# Shaping a minibinder for Immunity protein 53

This site on bacterial Immunity protein 53 poses a problem of mixed chemistry. Aromatic and aliphatic side chains lie among charged and polar groups, spread over helices, strands and loops. A binder has to cover the oily surfaces without stranding their polar neighbors away from water or a partner.

Target sequence: MKNFQWLENWYESHHDGDWEHTYGIRIETIDNPGWKIEIDIAETKFENLEQIFCLIENNENDWHGIEIKNKKYTAVGDIKKLDFLIGKFRNIISTFSKKIIVAFEE

Starting minibinder, 75 residues: QSEEEIFEKMKEKVEEAAEELGIKDEDERRYLLEQALIGFNIMDFPDPDEQIERAIEFIRENADEIIEEFKKQNQ

Predicted complex (target, then binder):
């Protein structure tokens, strides 16, 4: 699984002997039914990313929602979305690894 | 489309949206661009131009909430 392996590597690159005792990655089922993924971004270079909750809902079997708040990526989706939600985190991290936000500062 | 091209289009469209919404503050505009770029990655459309349009629509529809959250973070 390509996105899951990416997440493993991302976690490996951010643990430093202290980070993993306070922060982590949580994956659980939810009562909708579906998945919830929480990924701590505190004390990473991405910690200041913020996103109000954004829900994409095509129907009861095709939906996902994502927020970034309190230094945590929180994503939810239907039963088929686990790999997809990891992929969304991967894409966000890739986008902001290039320091695109700094482009507005003079 | 490369990631760089998508970023430049997003920057242009966010600036246009901010102007239309009366949002002039440079820090607020930077926050809007951040929300739009993350929103682009959240959208799930095969055509990148459609993904851009949906991300900008999200910004336009939610601008008041987005700016309110920005101001809370800077108190």
């Amino acid at each position: 699984m390509k996105n899951f392996q990416w997440l493993e590597n991302w976690y490996e690159s951010h643990h430093d002997g202290d980070w993993e005792h306070t922060y982590g990655i949580r994956i659980e089922t939810i009562d909708n039914p579906g998945w919830k993924i929480e990924i701590d971004i505190a004390e990473t270079k991405f910690e200041n990313l913020e996103q109000i909750f954004c829900l994409i809902e095509n129907n009861e079997n095709d939906w996902h929602g994502i927020e970034i708040k309190n230094k945590k990526y929180t994503a939810v989706g239907d039963i088929k979305k686990l790999d997809f939600l990891i992929g969304k985190f991967r894409n966000i991290i890739s986008t902001f690894s290039k320091k695109i936000i700094v482009a507005f500062e003079e | 489309q490369s990631e760089e091209e998508i970023f430049e289009k997003m920057k242009e469209k966010v600036e246009e949206a901010a102007e239309e919404l009366g949002i002039k503050d440079e820090d607020e505009r930077r926050y809007l661009l951040e929300q739009a770029l993350i929103g682009f990655n959240i959208m799930d459309f095969p055509d990148p131009d459609e993904q851009i349009e949906r991300a900008i629509e999200f910004i336009r529809e939610n601008a008041d909430e987005i700016i309110e959250e920005f101001k809370k973070q800077n108190q």

All structures here are predicted, and every verdict on binding is computed from them rather than measured. Each variant is built on and compared with the baseline, the best design so far.

## 1. D44R and R54W

Does the D44R, R54W variant outperform the starting design in binding the target? No, it is predicted to underperform badly. The binder's loop residue D44 rests against target F84, while R54, in the binder's third helix, has no steady partner on the target. The variant finds no reliable pose, and neither substitution can be blamed alone.

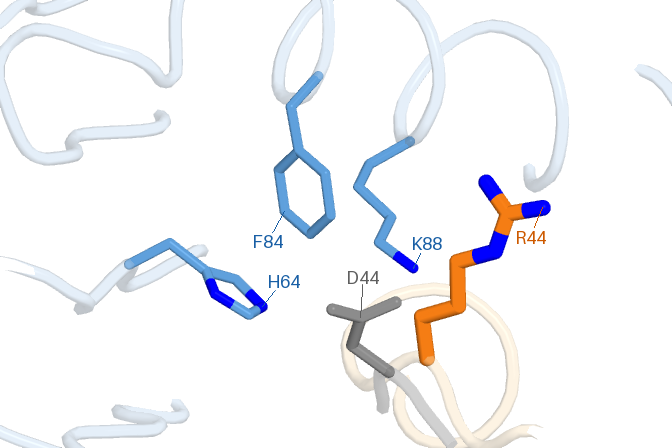
D44R laid onto the earlier design's pose near target H64, F84 and K88, with the old side chain gray, the new one orange and target residues blue. Throughout, dashed lines are the polar contacts of just the one model drawn; the text follows the consensus of the predictions, so the two can differ.

## 2. D44L

Should I prioritize D44L when choosing binders to make? No, predicted binding falls sharply. Leucine might seem a natural partner for target F84, yet the binder no longer docks convincingly. Aspartate may contribute through its charge or by shaping the loop.

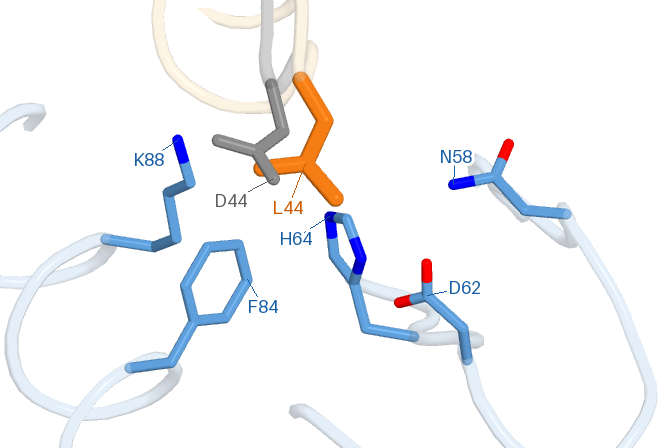
D44L near target H64, F84 and K88.

## 3. R54F

Does R54F represent an improvement in binding? No, the prediction is a large regression, with no dependable placement of the binder. Since R54 makes no lasting target contact, the contacts do not explain the loss.

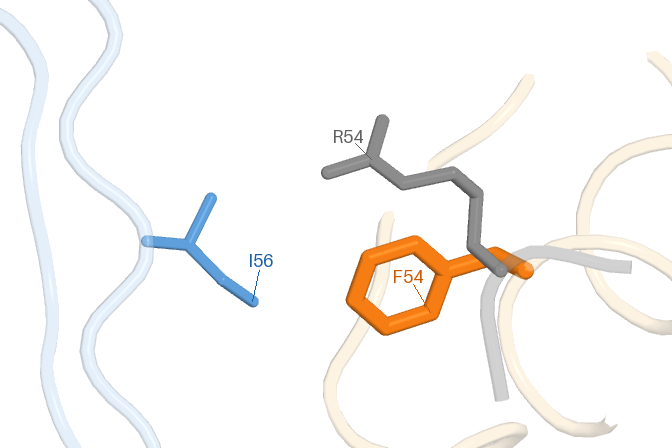
R54F near target I56.

## 4. L37N

How does L37N change binding? It severely erodes predicted binding. L37, in the binder's second helix, lies against target F96, and with asparagine no clear pose emerges. A polar amide is probably a poor cover for that aromatic ring.

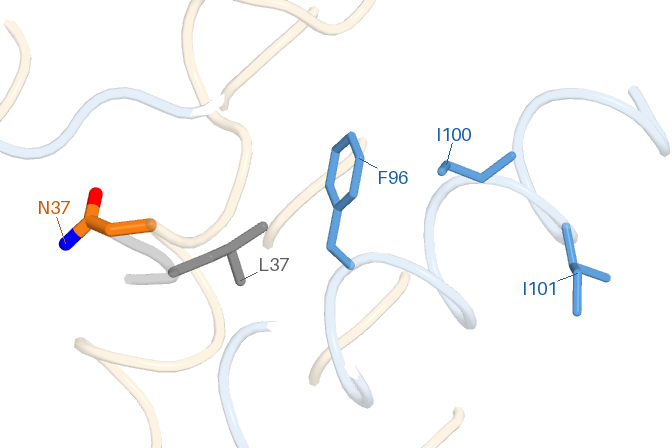
L37N near target F96, I100 and I101.

## 5. D44M

Is it fair to say that D44M outperforms the baseline? No, it is expected to bind far more weakly. The contact with target F84 gives way to an uncertain pose. Flexible methionine fails as leucine does, suggesting that hydrophobic packing cannot replace what aspartate supplies.

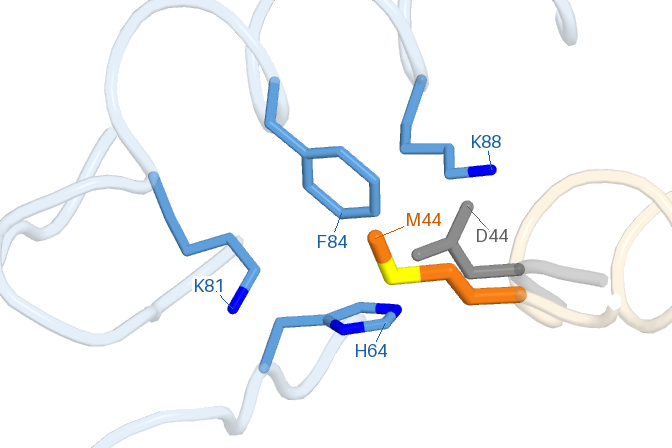
D44M near target K81, F84 and K88.

## 6. Q35T and G39A

Should Q35T with G39A get priority? There is no particular reason, as predicted binding is about unchanged. Binder Q35 lies against target Q51 and hydrogen-bonds to the backbone of target E50 and I52; T35 instead makes a backbone hydrogen bond to Q51. Binder residue 39 only grazes Q51 as either glycine or alanine. Neither substitution is kept.

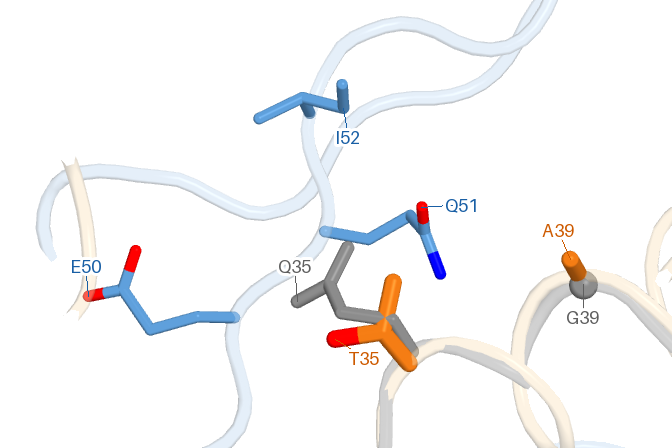
Q35T and G39A near target E50, Q51 and I52.

## 7. I38S

Is I38S an improvement? No, it is a major regression in computed binding. From the second helix, binder I38 nestles among target Q51, I68, I92 and F96. Serine yields no trustworthy pose, probably because it is too small and polar to fill this largely hydrophobic patch.

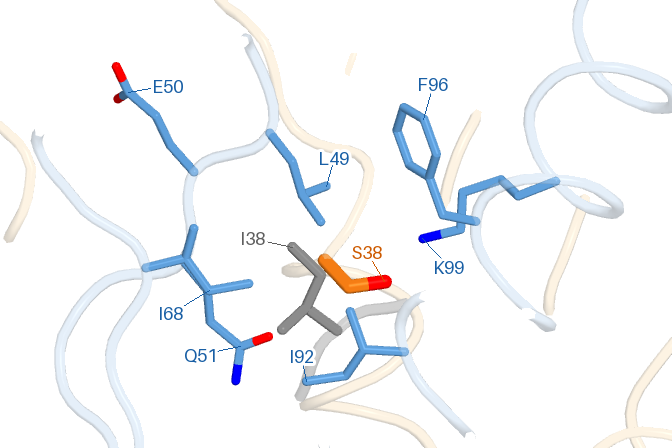
I38S near target Q51, I68, I92 and F96.

## 8. E3K

What does E3K do to binding? It greatly weakens predicted binding. E3, in the binder's first helix, forms a salt bridge with target K98, whereas the lysine variant cannot be placed with confidence. Turning attraction into repulsion is the likely cause.

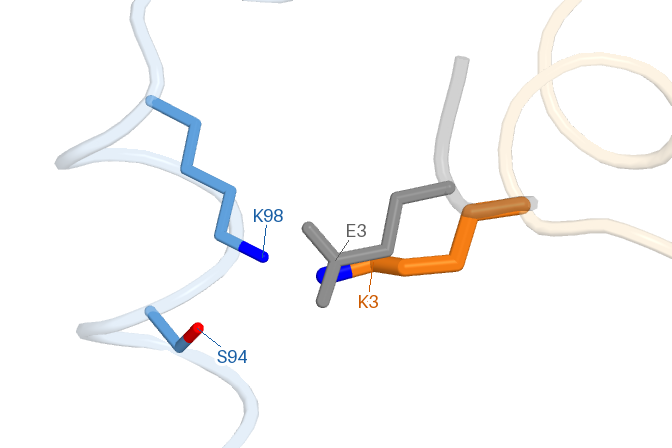
E3K near target S94 and K98.

## 9. L37W

Does L37W outperform the baseline, still the starting design? Yes, it is predicted to bind better and becomes the new baseline. Tryptophan keeps leucine's contact with target F96, reaches target I101 and F104, and hydrogen-bonds to target T95. A broad ring bearing a polar NH seems well suited to this mixed surface. Binder E3 also gains a hydrogen bond to T95, while binder N41 loses its own, along with its packing against target N91 and I92.

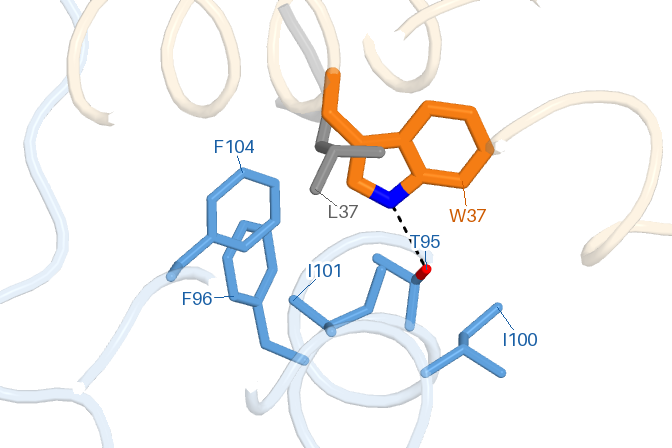
L37W near target T95, F96, I101 and F104.

## 10. I38L and G39T

Should I prioritize I38L with G39T? Yes, predicted binding rises, and both join the baseline. In the W37 design, binder I38 touches target Q51, I92 and F96; leucine also reaches I68. Threonine hydrogen-bonds to Q51, which glycine hardly meets. Meanwhile, binder Y31 loses its hydrogen bond to target E50, and binder Q35 lets go of target Q51 and I52. This variant alone cannot divide the credit.

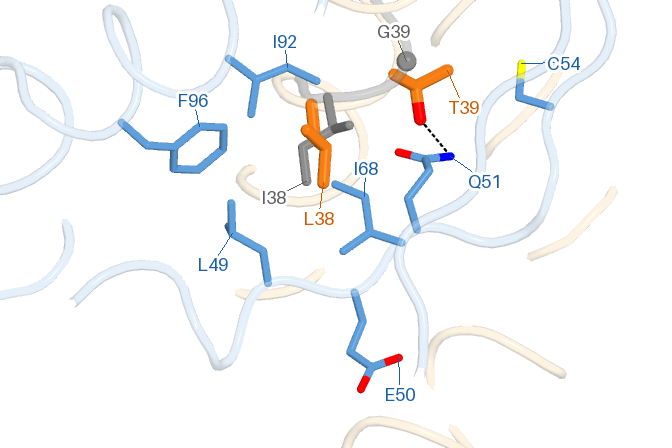
I38L and G39T near target Q51, I68, I92 and F96.

## 11. L38I

Does L38I improve binding? No, it is a predicted regression. Isoleucine keeps target Q51 and F96 but loses I68 and I92. Elsewhere, binder E4 leaves target I100 and binder Q73 meets target E50. With T39 held constant, leucine is favored and stays, perhaps because branching farther from the backbone fits this patch better.

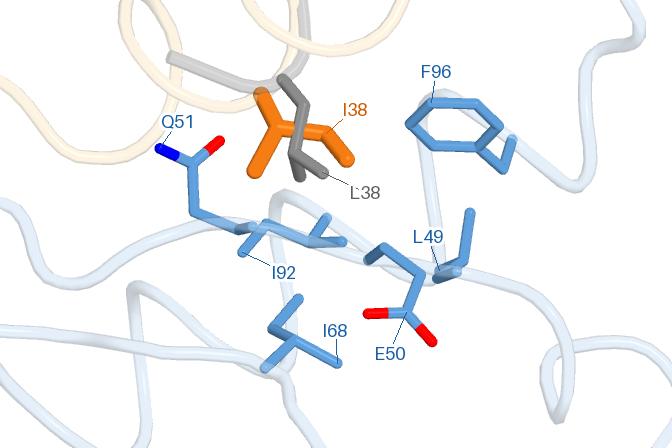
L38I near target Q51, I68, I92 and F96.

## 12. I42V

How does I42V affect binding? It boosts modelled binding and is carried forward. Valine preserves isoleucine's packing against target Q51, C54 and I66 and its backbone hydrogen bond to target H64. Binder R30 now reaches target E105, binder M43 meets C54, and binder T39 adds a backbone hydrogen bond to Q51. The smaller side chain may let the helix settle closer.

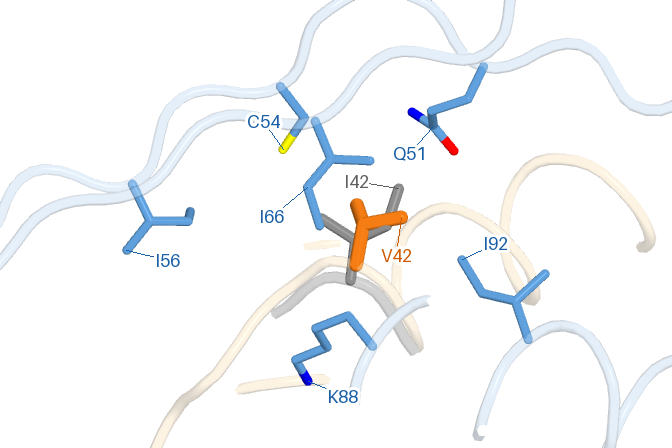
I42V near target Q51, C54 and I66.

## 13. E34K

Is it correct that E34K outperforms the baseline? No, predicted performance is on par, and E34 stays. Glutamate lies against target F104; lysine does too, and adds target F96. The tolerated charge reversal suggests that this second-helix position packs mainly through its carbon stem.

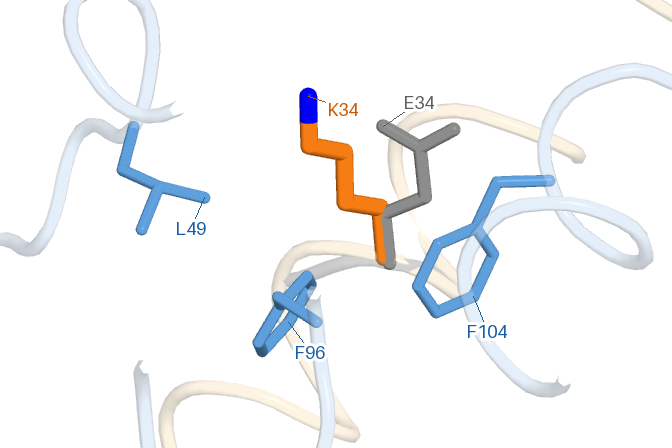
E34K near target L49, F96 and F104.

## 14. L33F

Does L33F deserve priority? No, predicted binding drops steeply. Both side chains touch target F104, but binder E3 loses its bonds to target T95 and K98, and binder F7 loses target I100, although binder W37 gains packing against T95. The bulkier ring may nudge the first helix out of place.

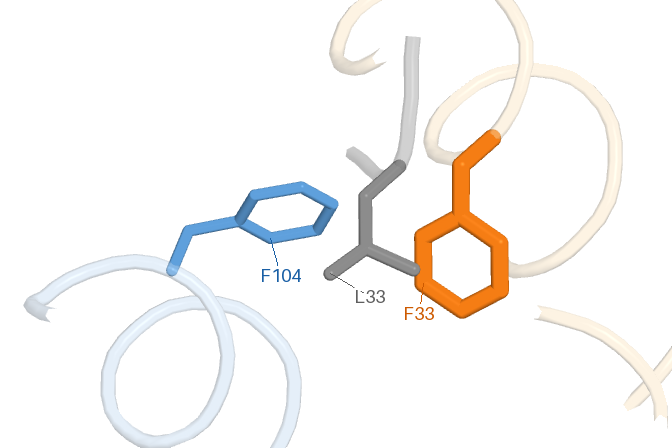
L33F near target F104.

## 15. R30N

Does R30N represent an improvement? No, computed binding is neither clearly better nor worse, so R30 stays. Arginine lies along target F104 and E105, whereas asparagine hydrogen-bonds to the F104 backbone. Binder V14, E15 and R29 also come against F104, possibly making up for the lost packing.

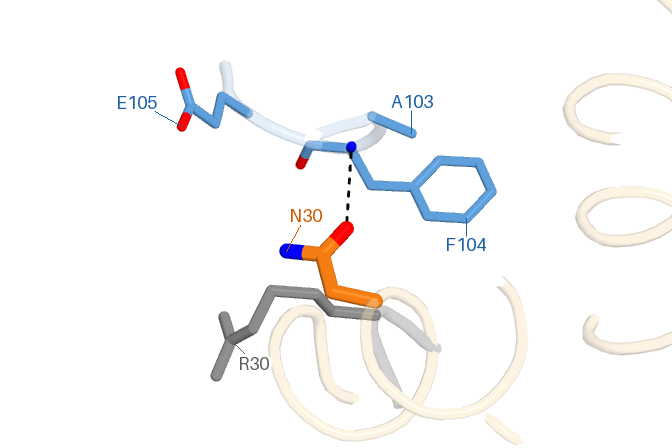
R30N near target A103, F104 and E105.

## 16. E15K and R30N

How do E15K and R30N together change binding? They erode predicted binding heavily. Binder residue 15, in the first helix, has no steady target contact before or after, and N30 keeps target F104 but not E105. Binder W37 loses its hydrogen bond to target T95 and binder L38 loses target I68 and I92, though binder Q35 regains target Q51 and I52. Since R30N alone is about neutral, E15K appears responsible in this pairing, presumably indirectly.

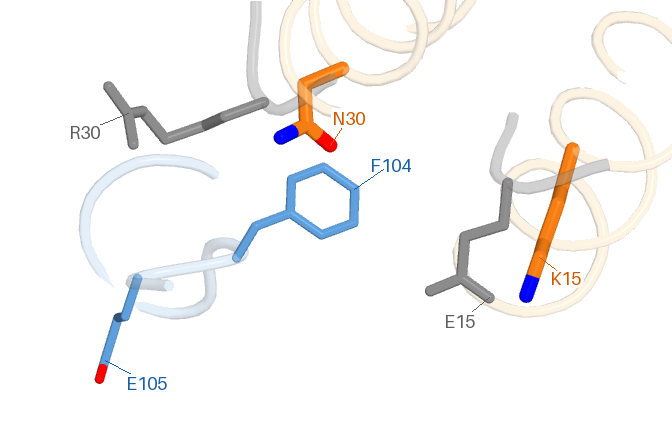
R30N and E15K with target F104 and E105.

## 17. M43Q

Does M43Q outperform the baseline? No, it is predicted to fall far short. The binder's loop residue M43 covers target C54 and I56 and makes a backbone hydrogen bond to target K88. With glutamine, the pose is unresolved. The two side chains are similar in length, so the polar amide is the likelier problem.

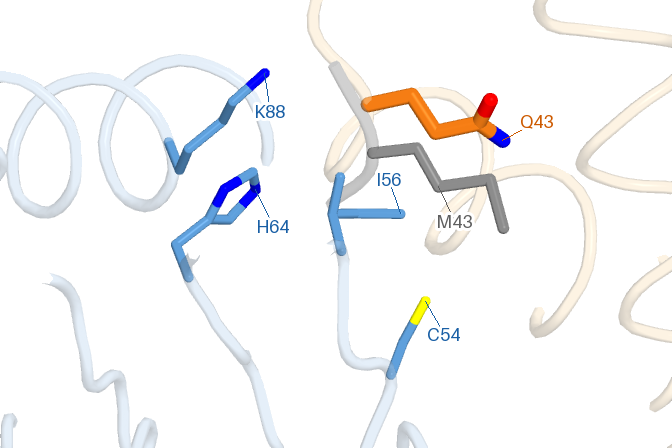
M43Q near target C54, I56 and K88.

## 18. F7I

Should I prioritize F7I? Not especially: expected binding is much the same, and F7 stays. Either side chain reaches from the first helix to target I100 and F104, and binder W37 gains packing against target T95. An aromatic ring appears unnecessary here.

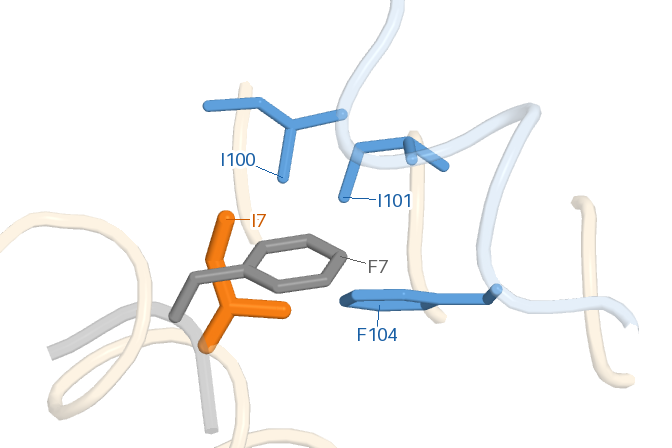
F7I near target I100, I101 and F104.

## What the target asks of a binder

The best design is variant 12, which carries L37W, I38L, G39T and I42V. It is predicted to bind far better than the start, with a confidently modelled interface.

Final sequence: QSEEEIFEKMKEKVEEAAEELGIKDEDERRYLLEQAWLTFNVMDFPDPDEQIERAIEFIRENADEIIEEFKKQNQ

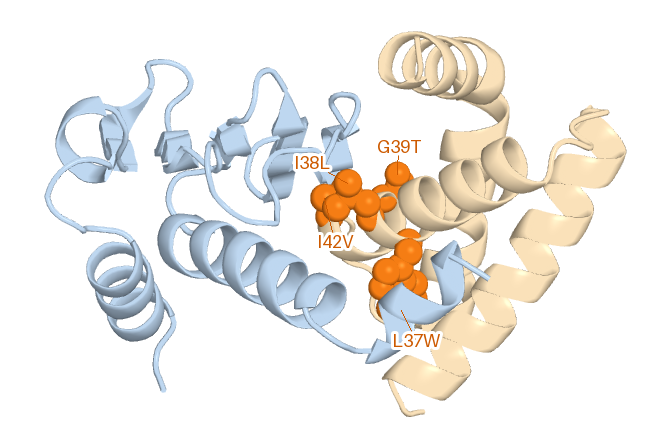
The final complex, with the target pale blue, the binder pale orange and side chains that differ from the start as orange spheres.

The predictions favor an interface carried by the binder's second helix and the loop after it. They prefer tryptophan at 37 against target T95, F96 and F104, leucine at 38 against target I68, I92 and F96, and compact valine at 42 against target C54 and I66. Threonine at 39 offers target Q51 a hydrogen bond, though its separate worth is untested. They also favor keeping the binder's leucine at 33, nonpolar methionine at 43, aspartate at 44, and glutamate at 3 opposite target K98.

Binder positions 7, 30, 34 and 35 appear more forgiving, at least of the substitutions tried. The predictions argue against small polar residues at 37 or 38, an amide at 43, phenylalanine at 33, hydrophobic replacements at 44, and lysine at 3. Even binder positions without steady target contacts call for care, as R54F, and E15K alongside R30N, bring large predicted losses.